The starting design was a helical minibinder of 70 residues, modelled against a bacterial SpoVT-AbrB domain-containing protein.

Target sequence: MSTLTIKNTRTKVSPGGVITLPVSARKALGMKPKTGSRVTVAVKGDVVLLAPATADGGFRVSPSGQMEVRGDALKVLEGGKERHFYFELDDESHTVALHPWG

Starting design: MSKQEFYFAIDLFDIAKERFDNRPSSENARRYKAARRRVMRSARGSPEFAAWLREMAELSPELRELARQL

Co-folded model of the target and the binder:
Amino acid sequence: MSTLTIKNTRTKVSPGGVITLPVSARKALGMKPKTGSRVTVAVKGDVVLLAPATADGGFRVSPSGQMEVRGDALKVLEGGKERHFYFELDDESHTVALHPWG
Amino acid sequence: MSKQEFYFAIDLFDIAKERFDNRPSSENARRYKAARRRVMRSARGSPEFAAWLREMAELSPELRELARQL
Repeated sequence: MSTLTIKNTRTKVSPGGVITLPVSARKALGMKPKTGSRVTVAVKGDVVLLAPATADGGFRVSPSGQMEVRGDALKVLEGGKERHFYFELDDESHTVALHPWG
Repeated sequence: MSKQEFYFAIDLFDIAKERFDNRPSSENARRYKAARRRVMRSARGSPEFAAWLREMAELSPELRELARQL
């Protein structure tokens, strides 16, 4: 199993619960050009896990990578130092883990 | 350069481009150009990185422009 960790001190969840997925994360999730995509959002321990969703399910990710995070997933990300989190990309499983910083 | 370092360089390019677009100061222009050069040198030096850049270019107009310059 091969994973890539992307840390950036400017990756924060906004006060309104919006995050932006960088291009690397969108590629890992298999997102398509022009239409955006949908992802499932799950809390697994202290981590928020994103995976591809079917057209009928999940949460929308805009073509620019913006998505809303709500509920328990938002609480996890808000727990990071200064609302920061980092990405762990898994190209094999096509998943992205969001890790609260600190 | 590793895959992780290249993906990080791509993500930093996106940030530098956004900052330059939001505030086109000479400092932000310099940082944007430096980030662009780093991505291009890495992609030109590795067919594997060039392929990854082309894949990501499908998701980003800015990266599509870089891929055209390969």

The binder met the target mainly through its first and third helices. On helix 1, K3 and Y7 rested against target L4, Q4 hydrogen bonded to the backbone of target T5, and D11 lay beside target P22 and S24. On helix 3, E55, M56 and L59 covered the target helix bearing V23, S24, R26 and K27, while L63 reached target V23 from helix 4. All structures and binding changes described here were computed rather than measured, the changes reflecting how a predictive model rated each interface. Each candidate was made from, and compared with, the best design so far, called the reference.

## Candidate 1: position 11

The edit D to Q at position 11 was evaluated for its effect on binding, and the prediction was strongly unfavorable. Binder D11 had rested on target P22 and hydrogen bonded to target S24. With glutamine, the binder could not be placed reliably, suggesting that a longer, neutral side chain was a poor substitute for the short carboxylate.

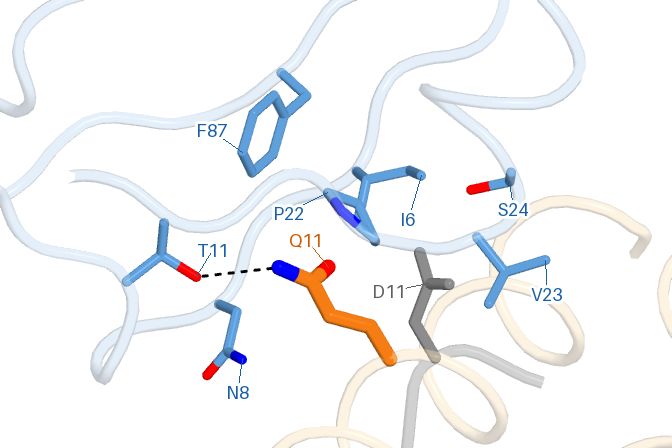
D to Q at position 11, with the old side chain in gray, the new one in orange, and target residues including P22, V23 and S24 in blue. Only one of the repeated predictions is pictured each time, with dashes for its possible hydrogen bonds; the discussion ignores those that don't recur across predictions.

## Candidate 2: position 8

With F to D at position 8, predicted binding came out about equal to that of the reference, which was kept. The phenylalanine on helix 1 had only grazed target I6, and aspartate merely brushed target T5, I6 and K7, so neither seemed to contribute much. Binder L59 lost its contact with target M31 at no evident cost.

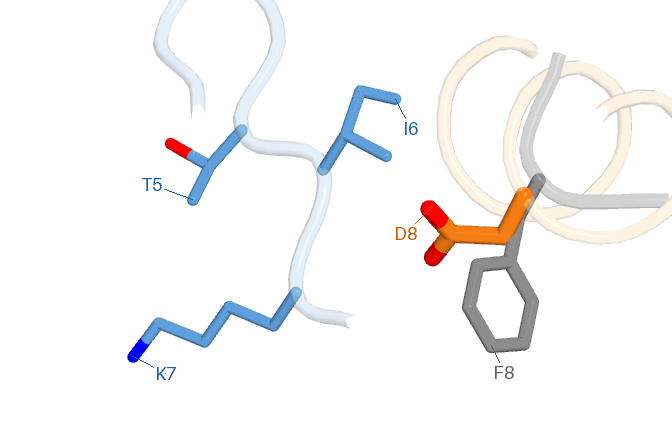
F to D at position 8, beside target T5, I6 and K7.

## Candidate 3: position 8

With F to L at position 8, the binder was predicted to hold the target more tightly. Where phenylalanine had hardly reached target I6, leucine settled against both I6 and N8. Its branched aliphatic side chain probably fitted this surface better than a flat ring. The edit was carried into a new reference.

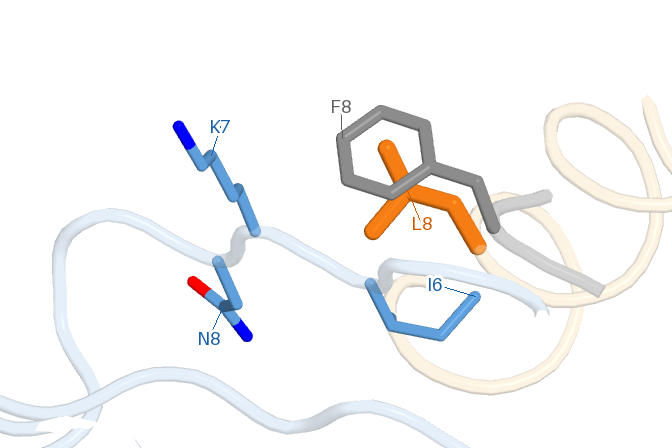
F to L at position 8, beside target I6, K7 and N8.

## Candidate 4: position 19

Introduced into the reference, R to W at position 19 impaired predicted binding. Binder R19, on helix 1, had lain against target R10 despite their shared positive charge. Tryptophan kept that contact and removed the like-charge pairing, so the contacts did not explain the decline.

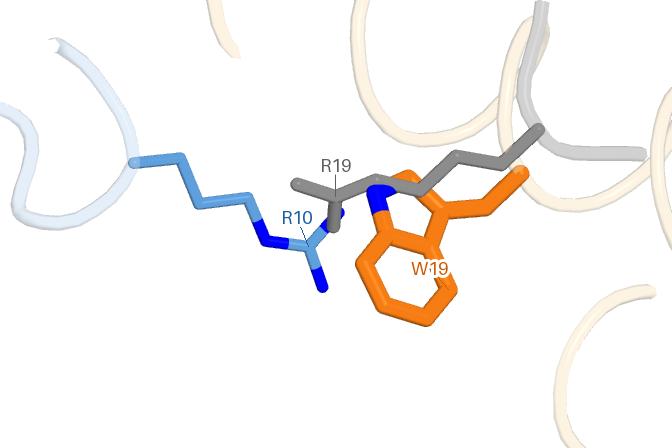
R to W at position 19, with target R10.

## Candidate 5: position 55

For E to W at position 55, the prediction was greatly reduced binding. Binder E55, on helix 3, had packed against target K27 and formed a salt bridge with it. The candidate had no dependable binding mode, plausibly because a bulky, neutral indole could not complement the lysine's charge.

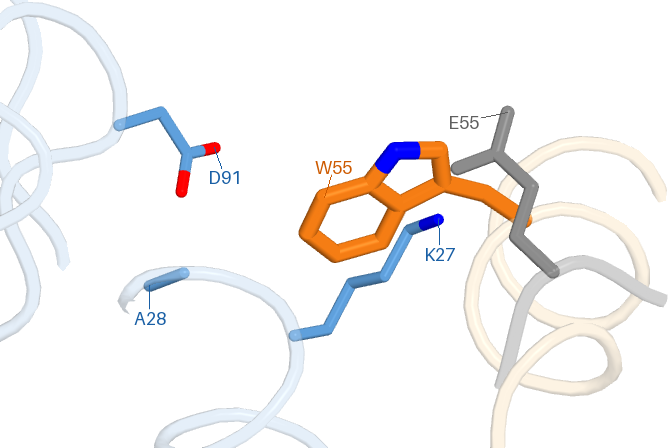
E to W at position 55, with target K27, A28 and D91.

## Candidate 6: position 11

When D to V at position 11 was evaluated, the computed effect on binding was highly unfavorable. In the reference, binder D11 touched target P22 and hydrogen bonded to both the backbone and side chain of target S24. Valine's side chain can make neither bond, which may be why the binder's position became uncertain.

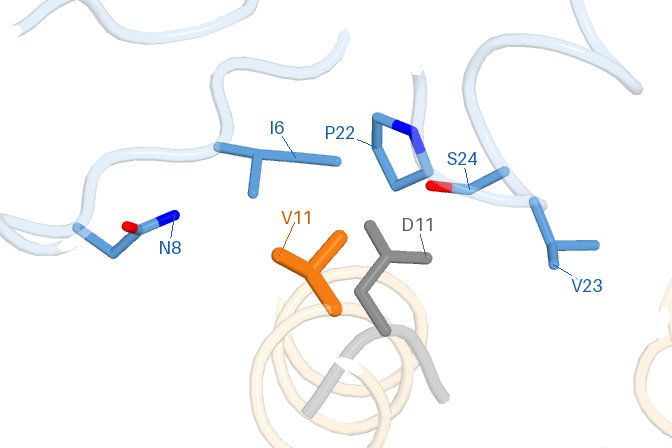
D to V at position 11, near target P22, V23 and S24.

## Candidate 7: positions 15 and 18

With I to Y at position 15 and E to R at position 18, modelled binding came out stronger than for the reference. On helix 1, I15 had skimmed target N8, whereas Y15 leaned on target R10. Binder E18 had lacked a steady partner, and R18 now approached the similarly charged target R26. Binder D14 also gained packing against target V23, while binder R19 lost its packing against target R10. The tyrosine contact offered a possible explanation, but neither edit was tested alone. Both were carried forward.

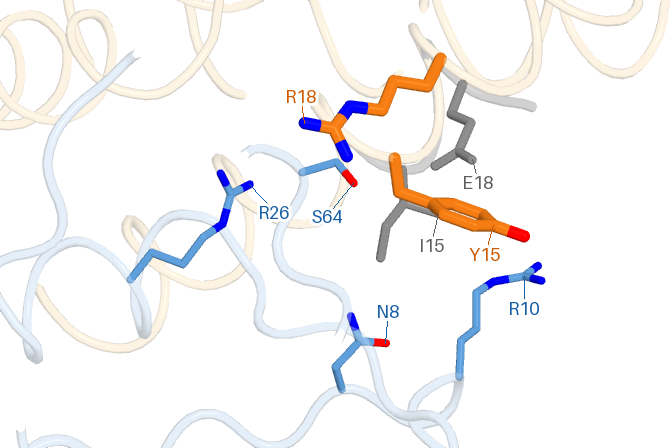
I to Y at position 15 and E to R at position 18, with target N8, R10, R26 and S64.

## Candidate 8: position 56

With M to E at position 56, the binder was expected to hold the target far less tightly. Binder M56, on helix 3, had nestled against target V23, S24 and K27. No convincing complex emerged with glutamate, probably because it put a charge where a flexible, nonpolar side chain had been packed.

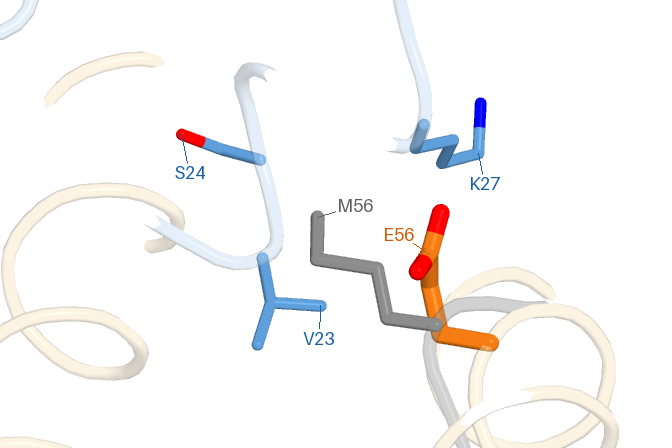
M to E at position 56, laid onto the earlier design's pose, with target V23, S24 and K27.

## Candidate 9: position 8

Swapped into the reference, L to D at position 8 weakened predicted binding. Leucine had contacted target I6, K7 and N8, and aspartate retained I6 and N8. Elsewhere, binder Y15 and R31 lost their contacts with target R10, although binder D11 gained a hydrogen bond to the backbone of target V23. Aspartate had earlier only matched phenylalanine, so both results fitted an advantage for leucine's aliphatic packing.

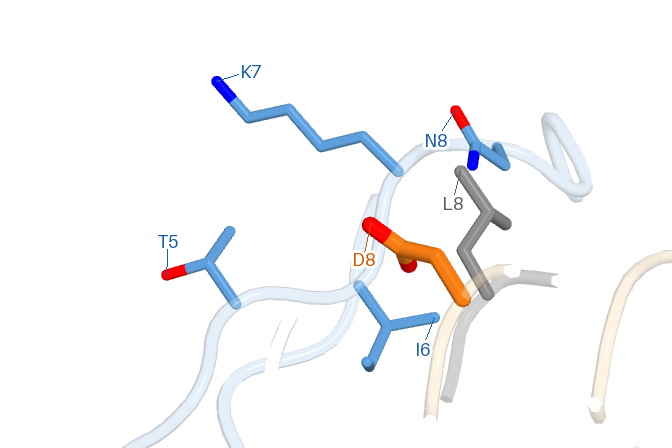
L to D at position 8, alongside target T5, I6, K7 and N8.

## Candidate 10: position 11

The prediction for D to F at position 11 was a large loss of binding. The aspartate's hydrogen bonds to target S24 were unavailable to a phenyl ring, which may also have crowded target P22. The modelled arrangement was too uncertain to assign new contacts.

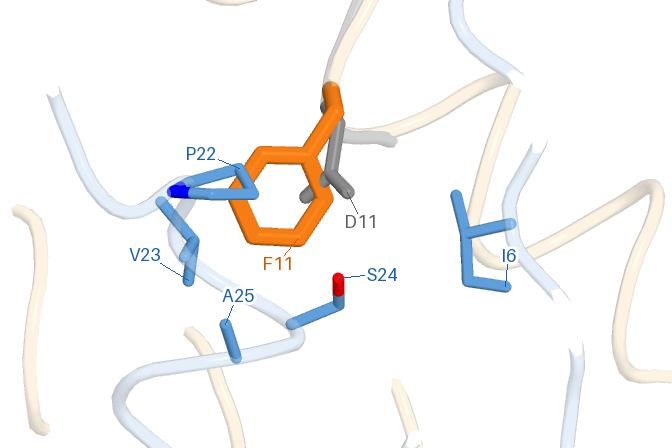
D to F at position 11, superimposed on the earlier design's pose, near target P22, V23, S24 and A25.

## Candidate 11: position 52

The edit W to Y at position 52 was assessed for its effect on binding, and the prediction was favorable. Neither residue at this helix 3 position made a consistent contact with the target, so the interface offered no explanation. An indirect effect on the packing of the binder's own helices was possible. This candidate became the reference.

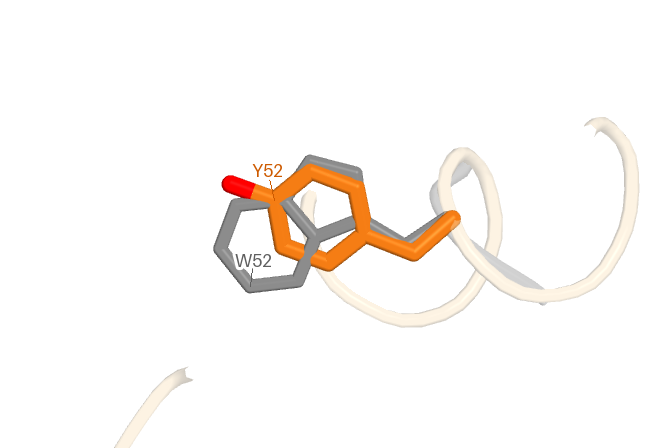
W to Y at position 52, with no target residue close enough to be drawn.

## Candidate 12: position 59

With L to E at position 59, computed binding came out far weaker than for the reference. Binder L59, on helix 3, had spanned target V23, R26, K27, K32 and P33, and glutamate left the binder without a well-defined placement. Although rich in positive residues, this patch apparently favored a hydrophobic partner, perhaps because arginine and lysine also present long aliphatic stems.

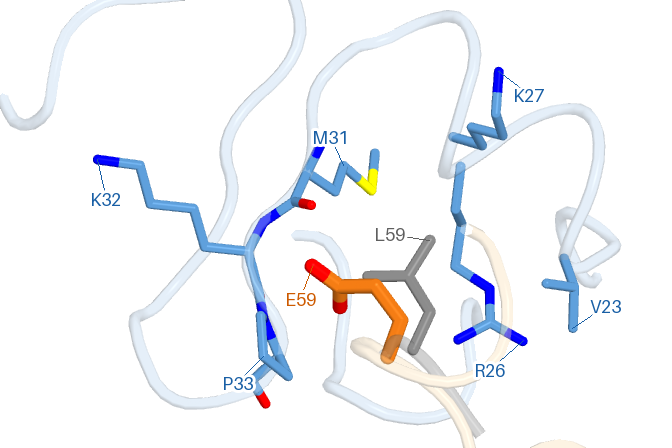
L to E at position 59, laid onto the earlier design's pose, among target V23, R26, K27, M31, K32 and P33.

## Candidate 13: position 11

With D to Y at position 11, the binder was predicted to engage the target much more weakly, and no trustworthy pose was found. Tyrosine can hydrogen bond, but its hydroxyl probably lay too far out to replace the aspartate's bonds to target S24. Together with glutamine, valine and phenylalanine, it pointed to a need for a short, charged acceptor beside target P22.

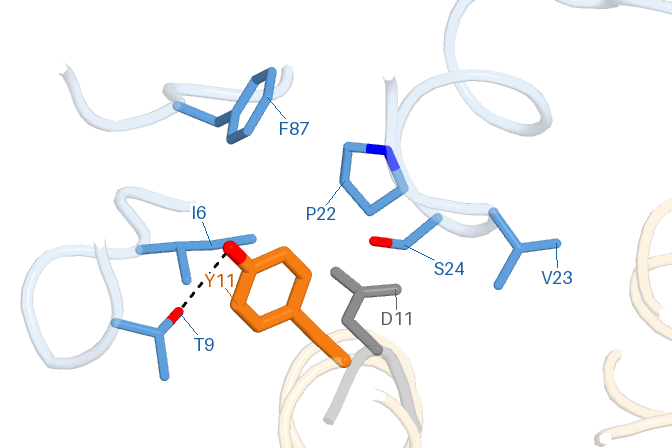
D to Y at position 11, near target P22, V23, S24 and F87.

## Candidate 14: positions 8 and 14

Introduced together, L to K at position 8 and D to I at position 14 severely impaired predicted binding. Binder L8 had packed against target I6 and N8, while binder D14, also on helix 1, had lightly touched target V23 and R26. The candidate could not be positioned with confidence. Losing either the leucine's packing or an acid near target R26 might have mattered, but the effects could not be separated.

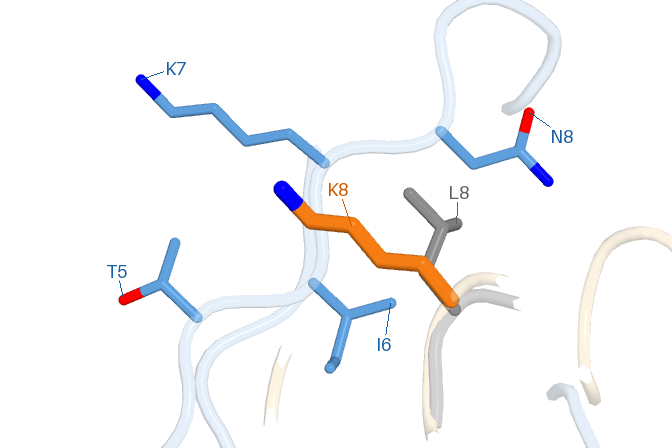
L to K at position 8, superimposed on the earlier design's pose, with target T5, I6, K7 and N8.

## Candidate 15: position 7

For Y to D at position 7, the prediction was sharply reduced binding. Binder Y7, on helix 1, had stretched across target L4, S24 and L89. Aspartate yielded no reliable complex, presumably because a small, charged side chain could not cover those leucines as the ring had.

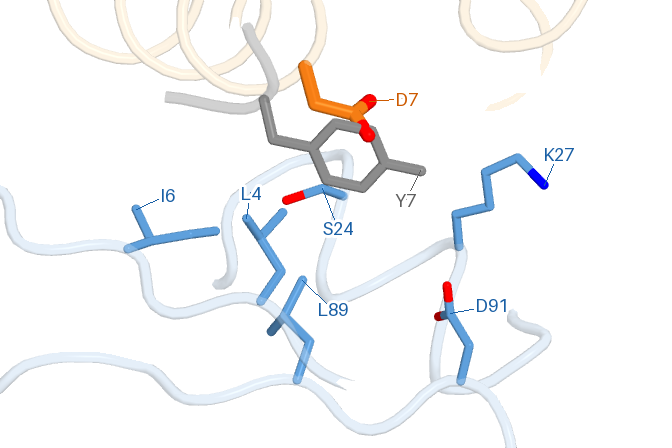
Y to D at position 7, near target L4, S24, K27 and L89.

## Candidate 16: position 15

When Y to E at position 15 was evaluated, the computed effect on binding was favorable. Binder Y15 by then made only glancing contact with target R10, whereas glutamate hydrogen bonded to target N8. Binder R19 regained its packing on target R10, and binder L59 lost contact with target K32. The new bond, perhaps helped by a negative charge near target R10, plausibly accounted for the gain. The edit entered the reference.

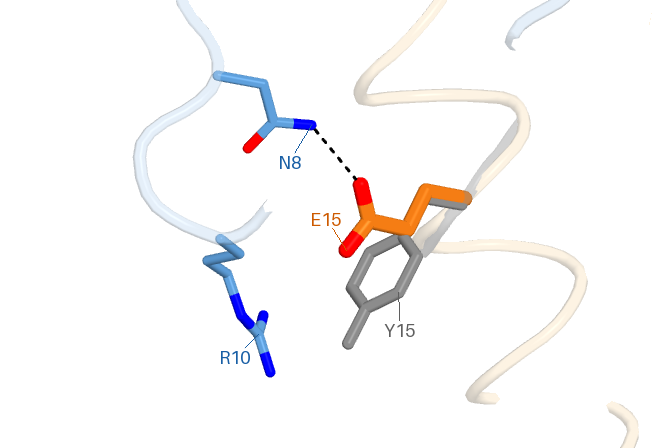
Y to E at position 15, with target N8 and R10.

## Candidate 17: position 12

With L to R at position 12, predicted binding came out weaker than for the reference. The leucine on helix 1 had scarcely met target N8. Arginine hydrogen bonded to target N8 and T9, and binder E15 gained packing against target R10. However, the new positive charge also lay near target R10, and repulsion may have outweighed these additions.

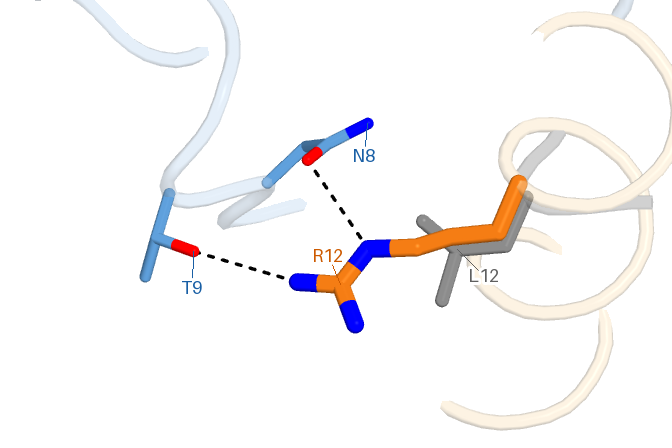
L to R at position 12, with target N8 and T9.

## Candidate 18: position 14

With D to L at position 14, the binder was expected to hold the target less tightly. Both side chains rested on target V23, but contacts shifted elsewhere. Binder Q4, Y7 and L59 gained packing on target L4, I6 and K32, respectively. Against this, binder D11 lost its bond to the backbone of target S24, and binder M56 and L63 parted from target K27 and V23. Leucine may have nudged the binder away from more valuable contacts.

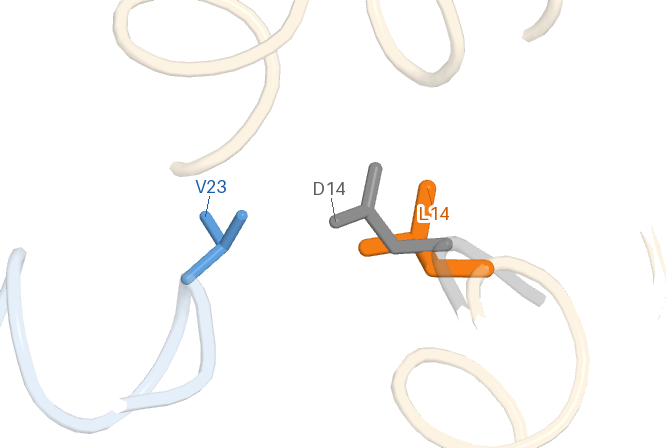
D to L at position 14, with target V23.

## Candidate 19: position 7

Swapped into the reference, Y to T at position 7 greatly impaired predicted binding. Tyrosine had covered target L4, S24 and L89 and hydrogen bonded to target K27, whereas threonine reached only L4. Binder K3 and L8 also lost packing on target L4 and N8, respectively. New contacts, from binder Q4 to target L4 and a salt bridge from binder D14 to target R26, did not compensate. As with aspartate, the side chain seemed too short for the site.

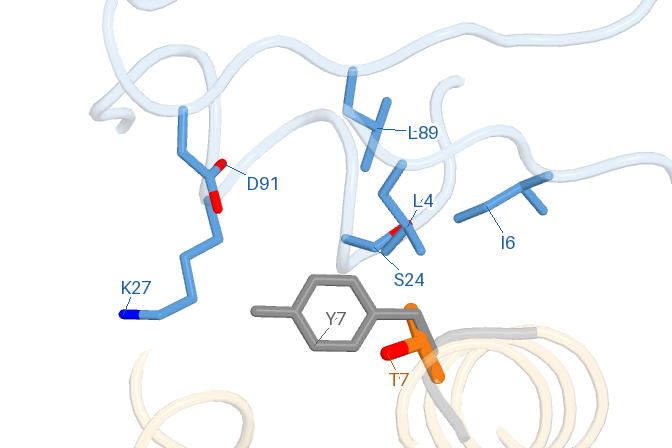
Y to T at position 7, near target L4, S24, K27 and L89.

## The resulting design and its interface

The best design overall was candidate 16, whose predicted binding was far better than that of the start and whose interface was modelled with confidence. It carried F to L at position 8, I to E at position 15 (by way of tyrosine), E to R at position 18 and W to Y at position 52.

Final design: MSKQEFYLAIDLFDEAKRRFDNRPSSENARRYKAARRRVMRSARGSPEFAAYLREMAELSPELRELARQL

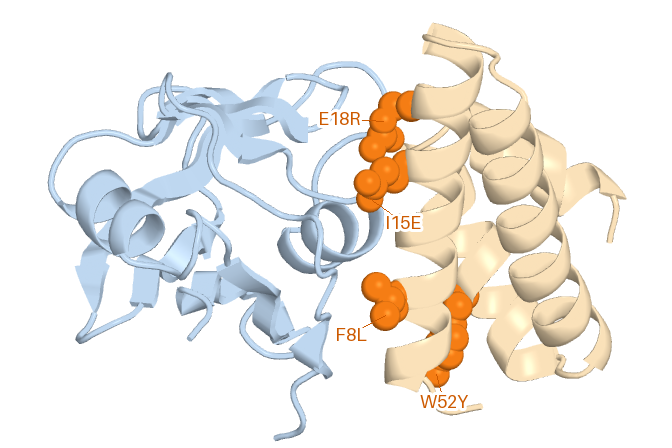
The whole final complex, with the target in pale blue, the binder in pale orange, and side chains that differ from the start as orange spheres.

On binder helix 1, the predictions favored a large aromatic side chain, tyrosine, at position 7 to span target L4 and L89, and aspartate at position 11 to hydrogen bond with target S24. On helix 3, they favored an acid at position 55 opposite target K27, and hydrophobic methionine and leucine at positions 56 and 59 around target V23. These positions appeared to carry the interface, since every replacement tried there caused a large predicted loss. Around them, the preference was for leucine at position 8 against target I6 and glutamate at position 15 beside target N8. Binder Y52 was favored without a steady target contact, and the separate value of binder R18 remained unknown.

The predictions argued against shortening binder Y7, replacing binder D11 or E55 with neutral side chains, and putting acids in place of binder L8, M56 or L59. They also disfavored leucine at position 14, tryptophan at position 19, and an added positive charge at position 12 near target R10, even though that edit brought new hydrogen bonds.